Researcher: The target is a MAM domain-containing protein from Petromyzon marinus.

Target sequence: SADARLSCSFDDAALPLCSWTQSGDDAGDWYRNSGATSNPSTGPPGDHTTGSSFYLYLDSASVGAGGEVRLLSPSINTNQNVCLSFWYHMYGDELMTLNVHVLEDGVERRVWRAEGQQSSAWLQGTVTIQAKPDTQVIVEGIRGVTAMSDVALDDITVVLGRC

Starting binder: KKPLPQFVTPEEQALKEGYYDKQRAAQKEILKKNGGSLKAALKELLEADAILFKEFQEELKKLRQ

Here is the predicted structure of the unmutated complex.
Amino acid sequence: SADARLSCSFDDAALPLCSWTQSGDDAGDWYRNSGATSNPSTGPPGDHTTGSSFYLYLDSASVGAGGEVRLLSPSINTNQNVCLSFWYHMYGDELMTLNVHVLEDGVERRVWRAEGQQSSAWLQGTVTIQAKPDTQVIVEGIRGVTAMSDVALDDITVVLGRC
Amino acid sequence: KKPLPQFVTPEEQALKEGYYDKQRAAQKEILKKNGGSLKAALKELLEADAILFKEFQEELKKLRQ
């Protein structure tokens, strides 16, 4: 079955990140938002699902160029393949970046990456992860050169099986 | 758990918008000097942002005292 602990739409004000946490070892944090971001030249016009609920984004004013913000999952707690899917929005800067890493025994490895402007629309990313019980996922946004780097993230789902 | 950050007051939003305005102006001039090439302009763009971002963060810190 799907691991409901890792799935998150970011809509619940009482638990806005569900089981995910912001890293303390990075340059800044993901911001939770609804509607458009404050910079009309970047960021989505609203969340992926309804246009009026919540999503996370890297706020280009919260970190300098090259600064990273990281969202960390709890341990996946399985020895099976899981399919991680998420929606992302990357419009503006040519070097802003979204990465997905897995963290196992203190070692990170990148399993998914998009660099630079992708689309003015939300896109879906997917990645199969061969999990171990202690595997954690990191979703990392990196600010590009300009303030047109509002990388956004919504509707994370994790299900058993390959994508 | 660390609380989610926000820019919450009108004064904070105004500082943010000022930073964006200064960065857009610097980007326009730096790109023009480099024939519109982002690759050619990259170092100057990074240097300008480092200065402008630091100034913005210092102003924001004063405002939040």

Modeller: Every structure and change in binding here comes from computer prediction, not laboratory measurement.

Researcher: The first round is F7→Y + Y19→D. Binder loop residue F7 rests on the target's Y31, D59 and A61, while Y19, in helix 1, touches A61 and hydrogen-bonds to R143. Is the pair deleterious to binding?

Modeller: Yes, severely, by prediction, and the variant has no reliable placement. Aspartate may be too short to replace Y19's ring and hydroxyl, but either edit could be responsible. The starting binder remains the parent sequence.

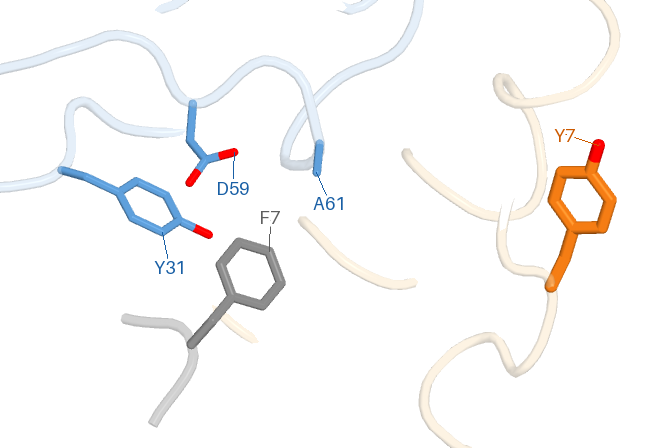
F7→Y is shown by target Y31, D59 and A61, with the old side chain gray, the new one orange and target residues blue. In every panel, a dashed line is a polar contact in that particular model; a bond that most other predictions lack is treated as absent in the text.

Researcher: Next is Q13→M + F56→R. Q13 grazes the target's S38, and F56, in helix 2, lies against its A61. Does this variant retain, exceed or fall short of the parent's binding?

Modeller: It falls far short in the prediction, with no dependable pose, and is dropped. A charged arginine plausibly suits alanine's methyl group poorly, though Q13→M could contribute.

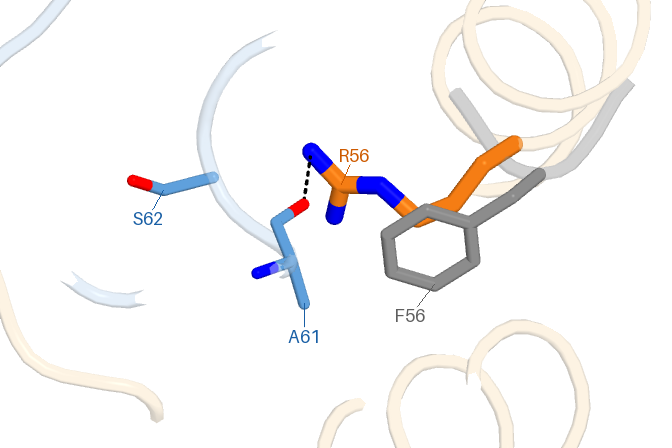
F56→R is shown beside target A61 and S62.

Researcher: The binder's K1 touches target T21, and F53, in helix 2, covers target S62, V63 and G64. Would K1→R + F53→L hurt its grip?

Modeller: No, predicted binding holds about steady, so the parent stays. R1 finds no lasting partner, while L53 settles against target A61. Other contacts come and go, suggesting that a smaller hydrophobic residue can be accommodated at 53.

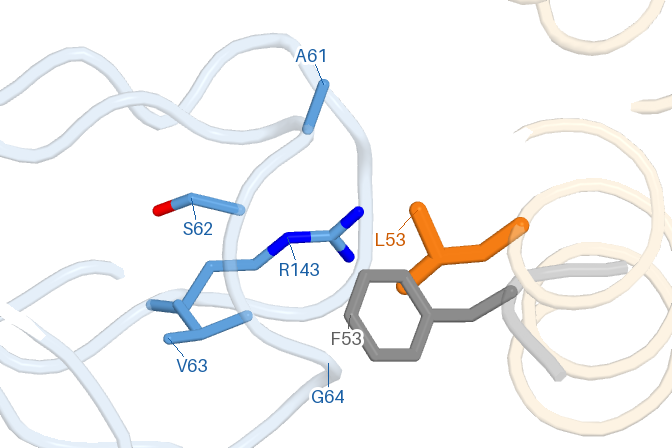
F53→L is shown with target A61, S62, V63, G64 and R143.

Researcher: Now F7→Y returns with D49→A. F7 sits on target Y31, D59 and A61. D49, in helix 2, forms a salt bridge with target R143 and a hydrogen bond to A65's backbone. Is this deleterious?

Modeller: Yes, predicted binding is worse and the pose uncertain, so neither edit is kept. Alanine cannot pair with arginine's charge, but F7→Y appears in both this setback and the first, so the blame stays unassigned.

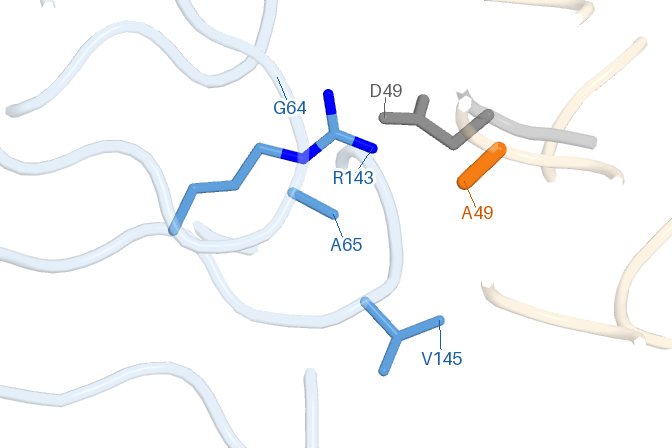
D49→A is shown among target G64, A65, R143 and V145.

Researcher: Q6, in the binder's N-terminal loop, only brushes target Y31 and R32. Does Q6→P retain, exceed or fall short of the parent's binding?

Modeller: It exceeds it in the prediction and becomes the parent sequence. P6 lightly touches the same residues, plus N33 and Y57. Binder P3 gains target P16 and L17, while K2 loses target D29. With so little direct contact, proline probably helps by restricting the loop's shape.

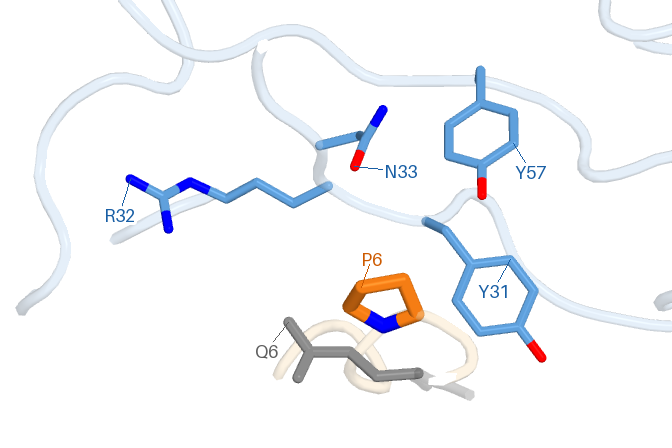
Q6→P is shown near target Y31, R32, N33 and Y57.

Researcher: Consider P5→G + Y20→F. In this parent, P5 skims target Y31. Y20, in helix 1, contacts target N39, A61 and A147 and hydrogen-bonds to A61's backbone. Would the pair hurt the grip?

Modeller: No, it is expected to improve it, and both edits carry forward. G5 lightly touches target Y31 and Y57, and F20 lies on S60, A61 and A147. Glycine may let the loop bend, and a plain ring may suit those alanines, but their contributions cannot be separated.

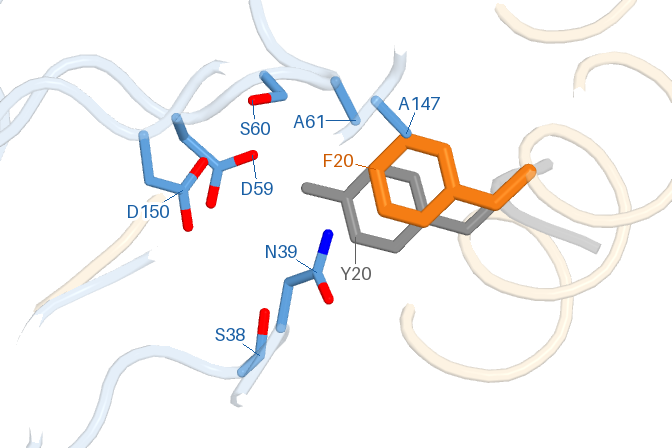
Y20→F is shown with target S38, N39, D59, S60, A61 and A147.

Researcher: The binder's P6 now rests against target Y31 and D59. Is P6→N deleterious?

Modeller: Yes, predicted binding weakens, so proline stays. N6 keeps only Y31, and binder Q27 loses a hydrogen bond to target V145's backbone, although K2 regains D29. This fits the idea that proline's constraint matters.

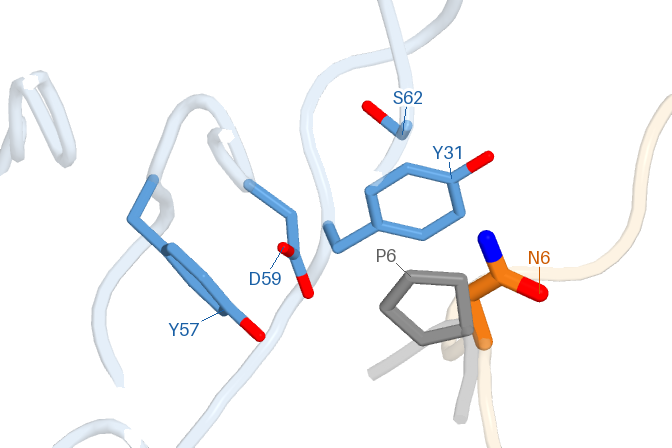
P6→N is shown near target Y31, Y57, D59 and S62.

Researcher: Next comes F7→V + L38→I. F7 now contacts target D59, A61 and S62, and L38, in helix 2, meets target L95. Does the variant retain, exceed or fall short of the parent's binding?

Modeller: It falls short in the model and is set aside. The binder shifts, V7 has no consistent partner, and I38 touches target E94. Valine probably lacks the ring's reach, though isoleucine's branching could also disturb the fit.

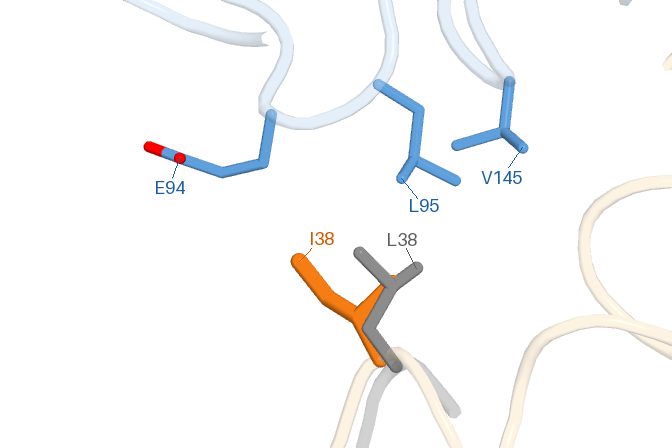
L38→I is shown beside target E94, L95 and V145.

Researcher: Binder Q23, in helix 1, touches target T146 and hydrogen-bonds to R143 and the backbones of V145 and A147. Would Q23→S hurt the grip?

Modeller: No, the prediction improves, giving a new parent sequence. The serine only grazes target A147 and M148, but its neighbours gain: binder Y19 reaches A147, F20 reaches S38, and R24 hydrogen-bonds to N39. A smaller side chain may let the helix seat better, outweighing the lost bonds.

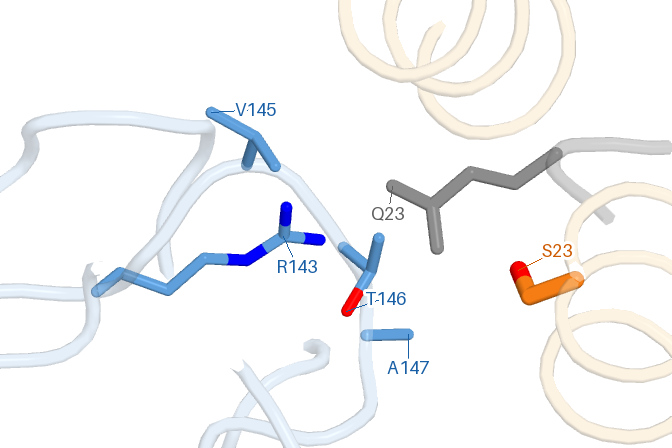
Q23→S is shown with target R143, V145, T146 and A147.

Researcher: Besides bonding to target N39, binder R24 lies along P40, S41 and M148. Q27, a helical turn away, also touches M148. Is R24→A + Q27→L deleterious?

Modeller: Yes, predicted binding drops sharply and no trustworthy pose emerges, so the parent stands. Alanine offers neither arginine's long flank nor its hydrogen-bonding tip, a likely cost, but losing glutamine's amide may matter too.

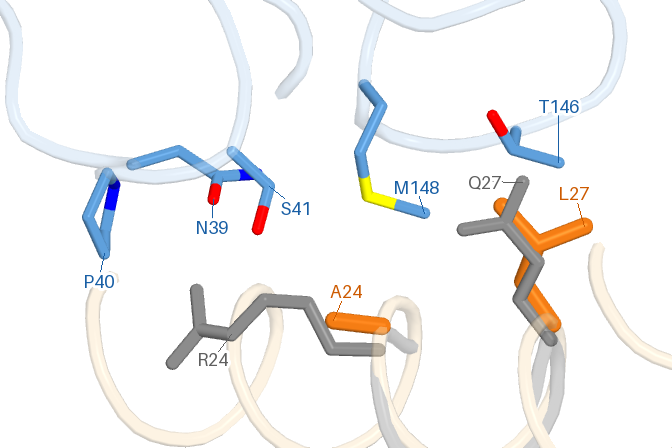
R24→A + Q27→L is shown with target N39, P40, S41, T146 and M148.

Researcher: Binder loop residue P3 just brushes target R32, and K33, in helix 1, has no regular partner. Does P3→S + K33→A retain, exceed or fall short of the parent's binding?

Modeller: It exceeds it, as modelled, and both edits join the parent sequence. S3 touches target G28, hydrogen-bonds to Y31 and pairs backbone to backbone with A27. Binder K2 now bonds to the backbone of the target's S23, touches G28 and forms a salt bridge with D29. Serine supplies hydrogen-bond donors that proline lacks, and A33 still makes no steady contact, so S3 is the likelier cause, though it is not isolated.

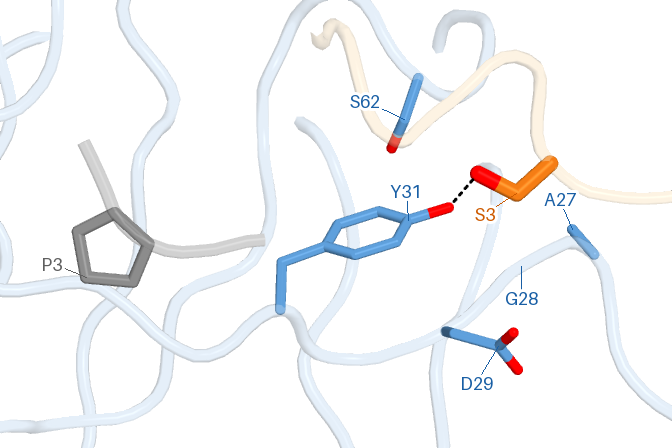
P3→S is shown with target A27, G28, D29, Y31 and S62.

Researcher: The binder's Q27 sits against target T146 and M148. Would Q27→M hurt the grip?

Modeller: Yes, it is predicted to weaken binding and is not adopted. Methionine keeps both partners, yet the distant binder K2 loses its hold on target S23, G28 and D29. The local contacts don't explain this.

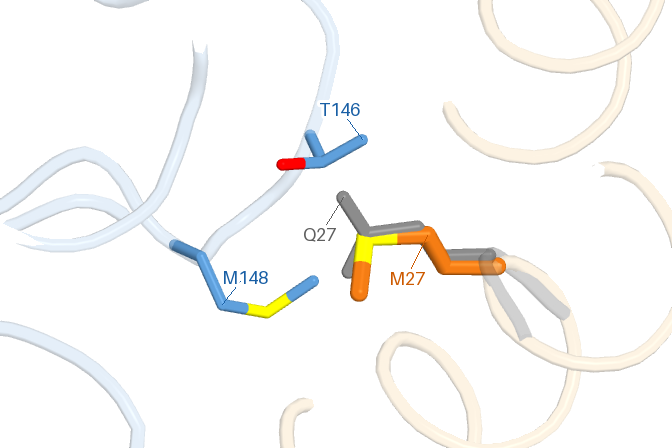
Q27→M is shown against target T146 and M148.

Researcher: Now take G5→A + F20→Y. G5's backbone hydrogen-bonds to target Y31, and F20 nestles among target S38, N39, S60, A61 and A147. Is the pair deleterious?

Modeller: Yes, by prediction, so the parent is unchanged. Y20 gains a hydrogen bond to target D59, but A5 only skims Y31, and binder S3 loses its backbone bond to target A27. The loop may need a bend that glycine allows. Positions 5 and 20 again change together, however, so neither is singled out.

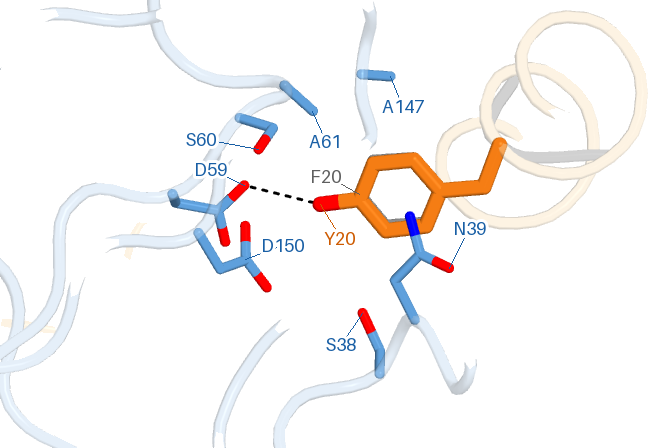
F20→Y is shown with target S38, N39, D59, S60, A61 and A147.

Researcher: Binder P6 lies against target Y31. Does P6→V retain, exceed or fall short of the parent's binding?

Modeller: It falls short in the prediction and is discarded. Valine still touches Y31, but binder K1 takes over K2's contacts with target S23, G28 and D29, as though the loop has slipped. Glutamine, asparagine and valine all trail proline, which points to backbone shape over polarity.

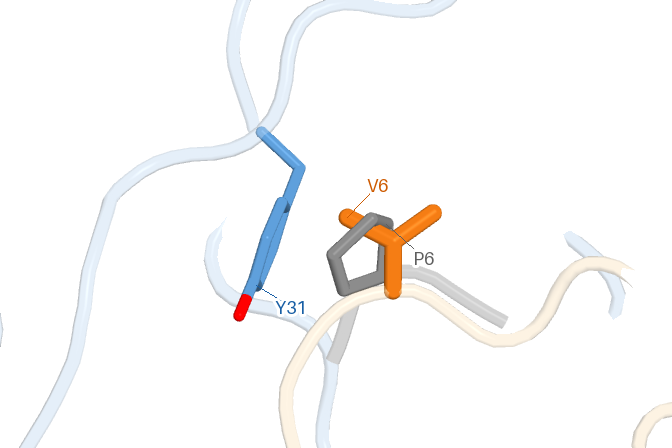
P6→V is shown beside target Y31.

Researcher: Binder S3 hydrogen-bonds to target A27 and Y31 and touches G28. Would S3→N hurt the grip?

Modeller: Yes, modelled binding weakens, so serine remains. N3 merely brushes target Y31 and R32, and binder K2's contacts are lost too. Asparagine can also hydrogen-bond, so the site seems to need serine's small size and geometry.

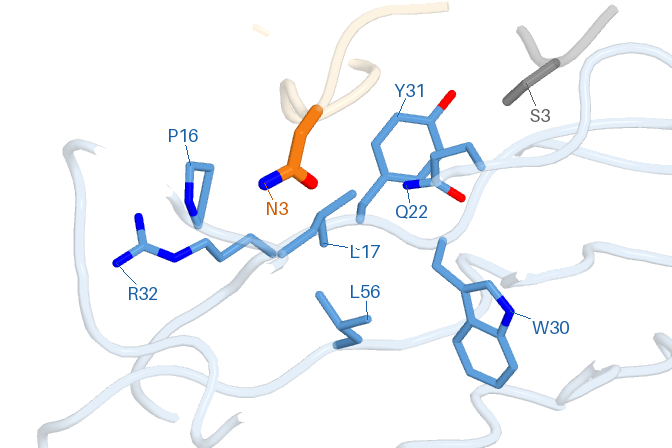
S3→N is shown with target P16, L17, Q22, W30, Y31, R32 and L56.

Researcher: Binder L4, in the same loop, rests on target S62, and their backbones share a hydrogen bond. Is L4→F deleterious?

Modeller: Yes, it is predicted to be, and leucine stays. F4 makes only glancing contact with target A61 and S62, the backbone bond disappears, and binder K2 lets go. The bulkier ring probably displaces the loop.

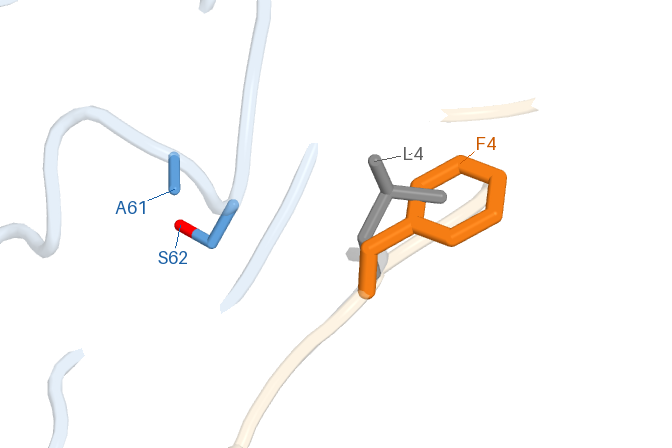
L4→F is shown beside target A61 and S62.

Researcher: Which design is best overall?

Modeller: The one carrying P3→S + P5→G + Q6→P + Y20→F + Q23→S + K33→A. Its predicted binding is far better than the starting binder's, and its interface is modelled with confidence.

Final binder: KKSLGPFVTPEEQALKEGYFDKSRAAQKEILKANGGSLKAALKELLEADAILFKEFQEELKKLRQ

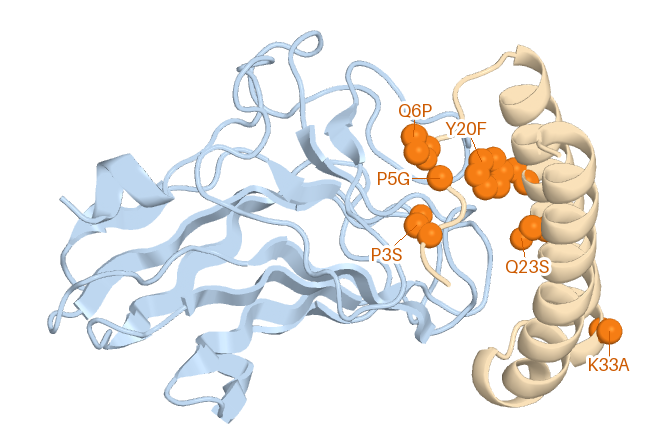
The final complex shows the target in pale blue and the binder in pale orange, with side chains that differ from the start as orange spheres.

Researcher: What does this target want from a binder?

Modeller: The predictions favor a precisely shaped N-terminal loop. Binder K2 pairs with target D29, a small serine at 3 bonds to A27 and Y31, and leucine at 4 meets S62. Glycine at 5 and proline at 6 appear to set the loop against Y31.

They also favor aromatic rings around target A61, supplied by binder F7, Y19, F20, F53 and F56, although leucine seems tolerated at 53. Binder K16 and D49 provide opposite charges for target D59 and R143. Helix 1 does best with a small serine at 23 near target A147, arginine at 24 along N39 to S41, and glutamine at 27 by T146 and M148. Binder leucines 42, 45 and 46 cover target V145, though no edit probes them.

The predictions argue against larger residues at 3 and 4, replacing proline at 6, and methionine at 27. With less certainty, because the edits come in pairs, they discourage changing F7, putting charge at 19 or 56, or trimming R24 or D49 to alanine. An extra hydrogen bond counts for little here if the loop and helix sit less well around it.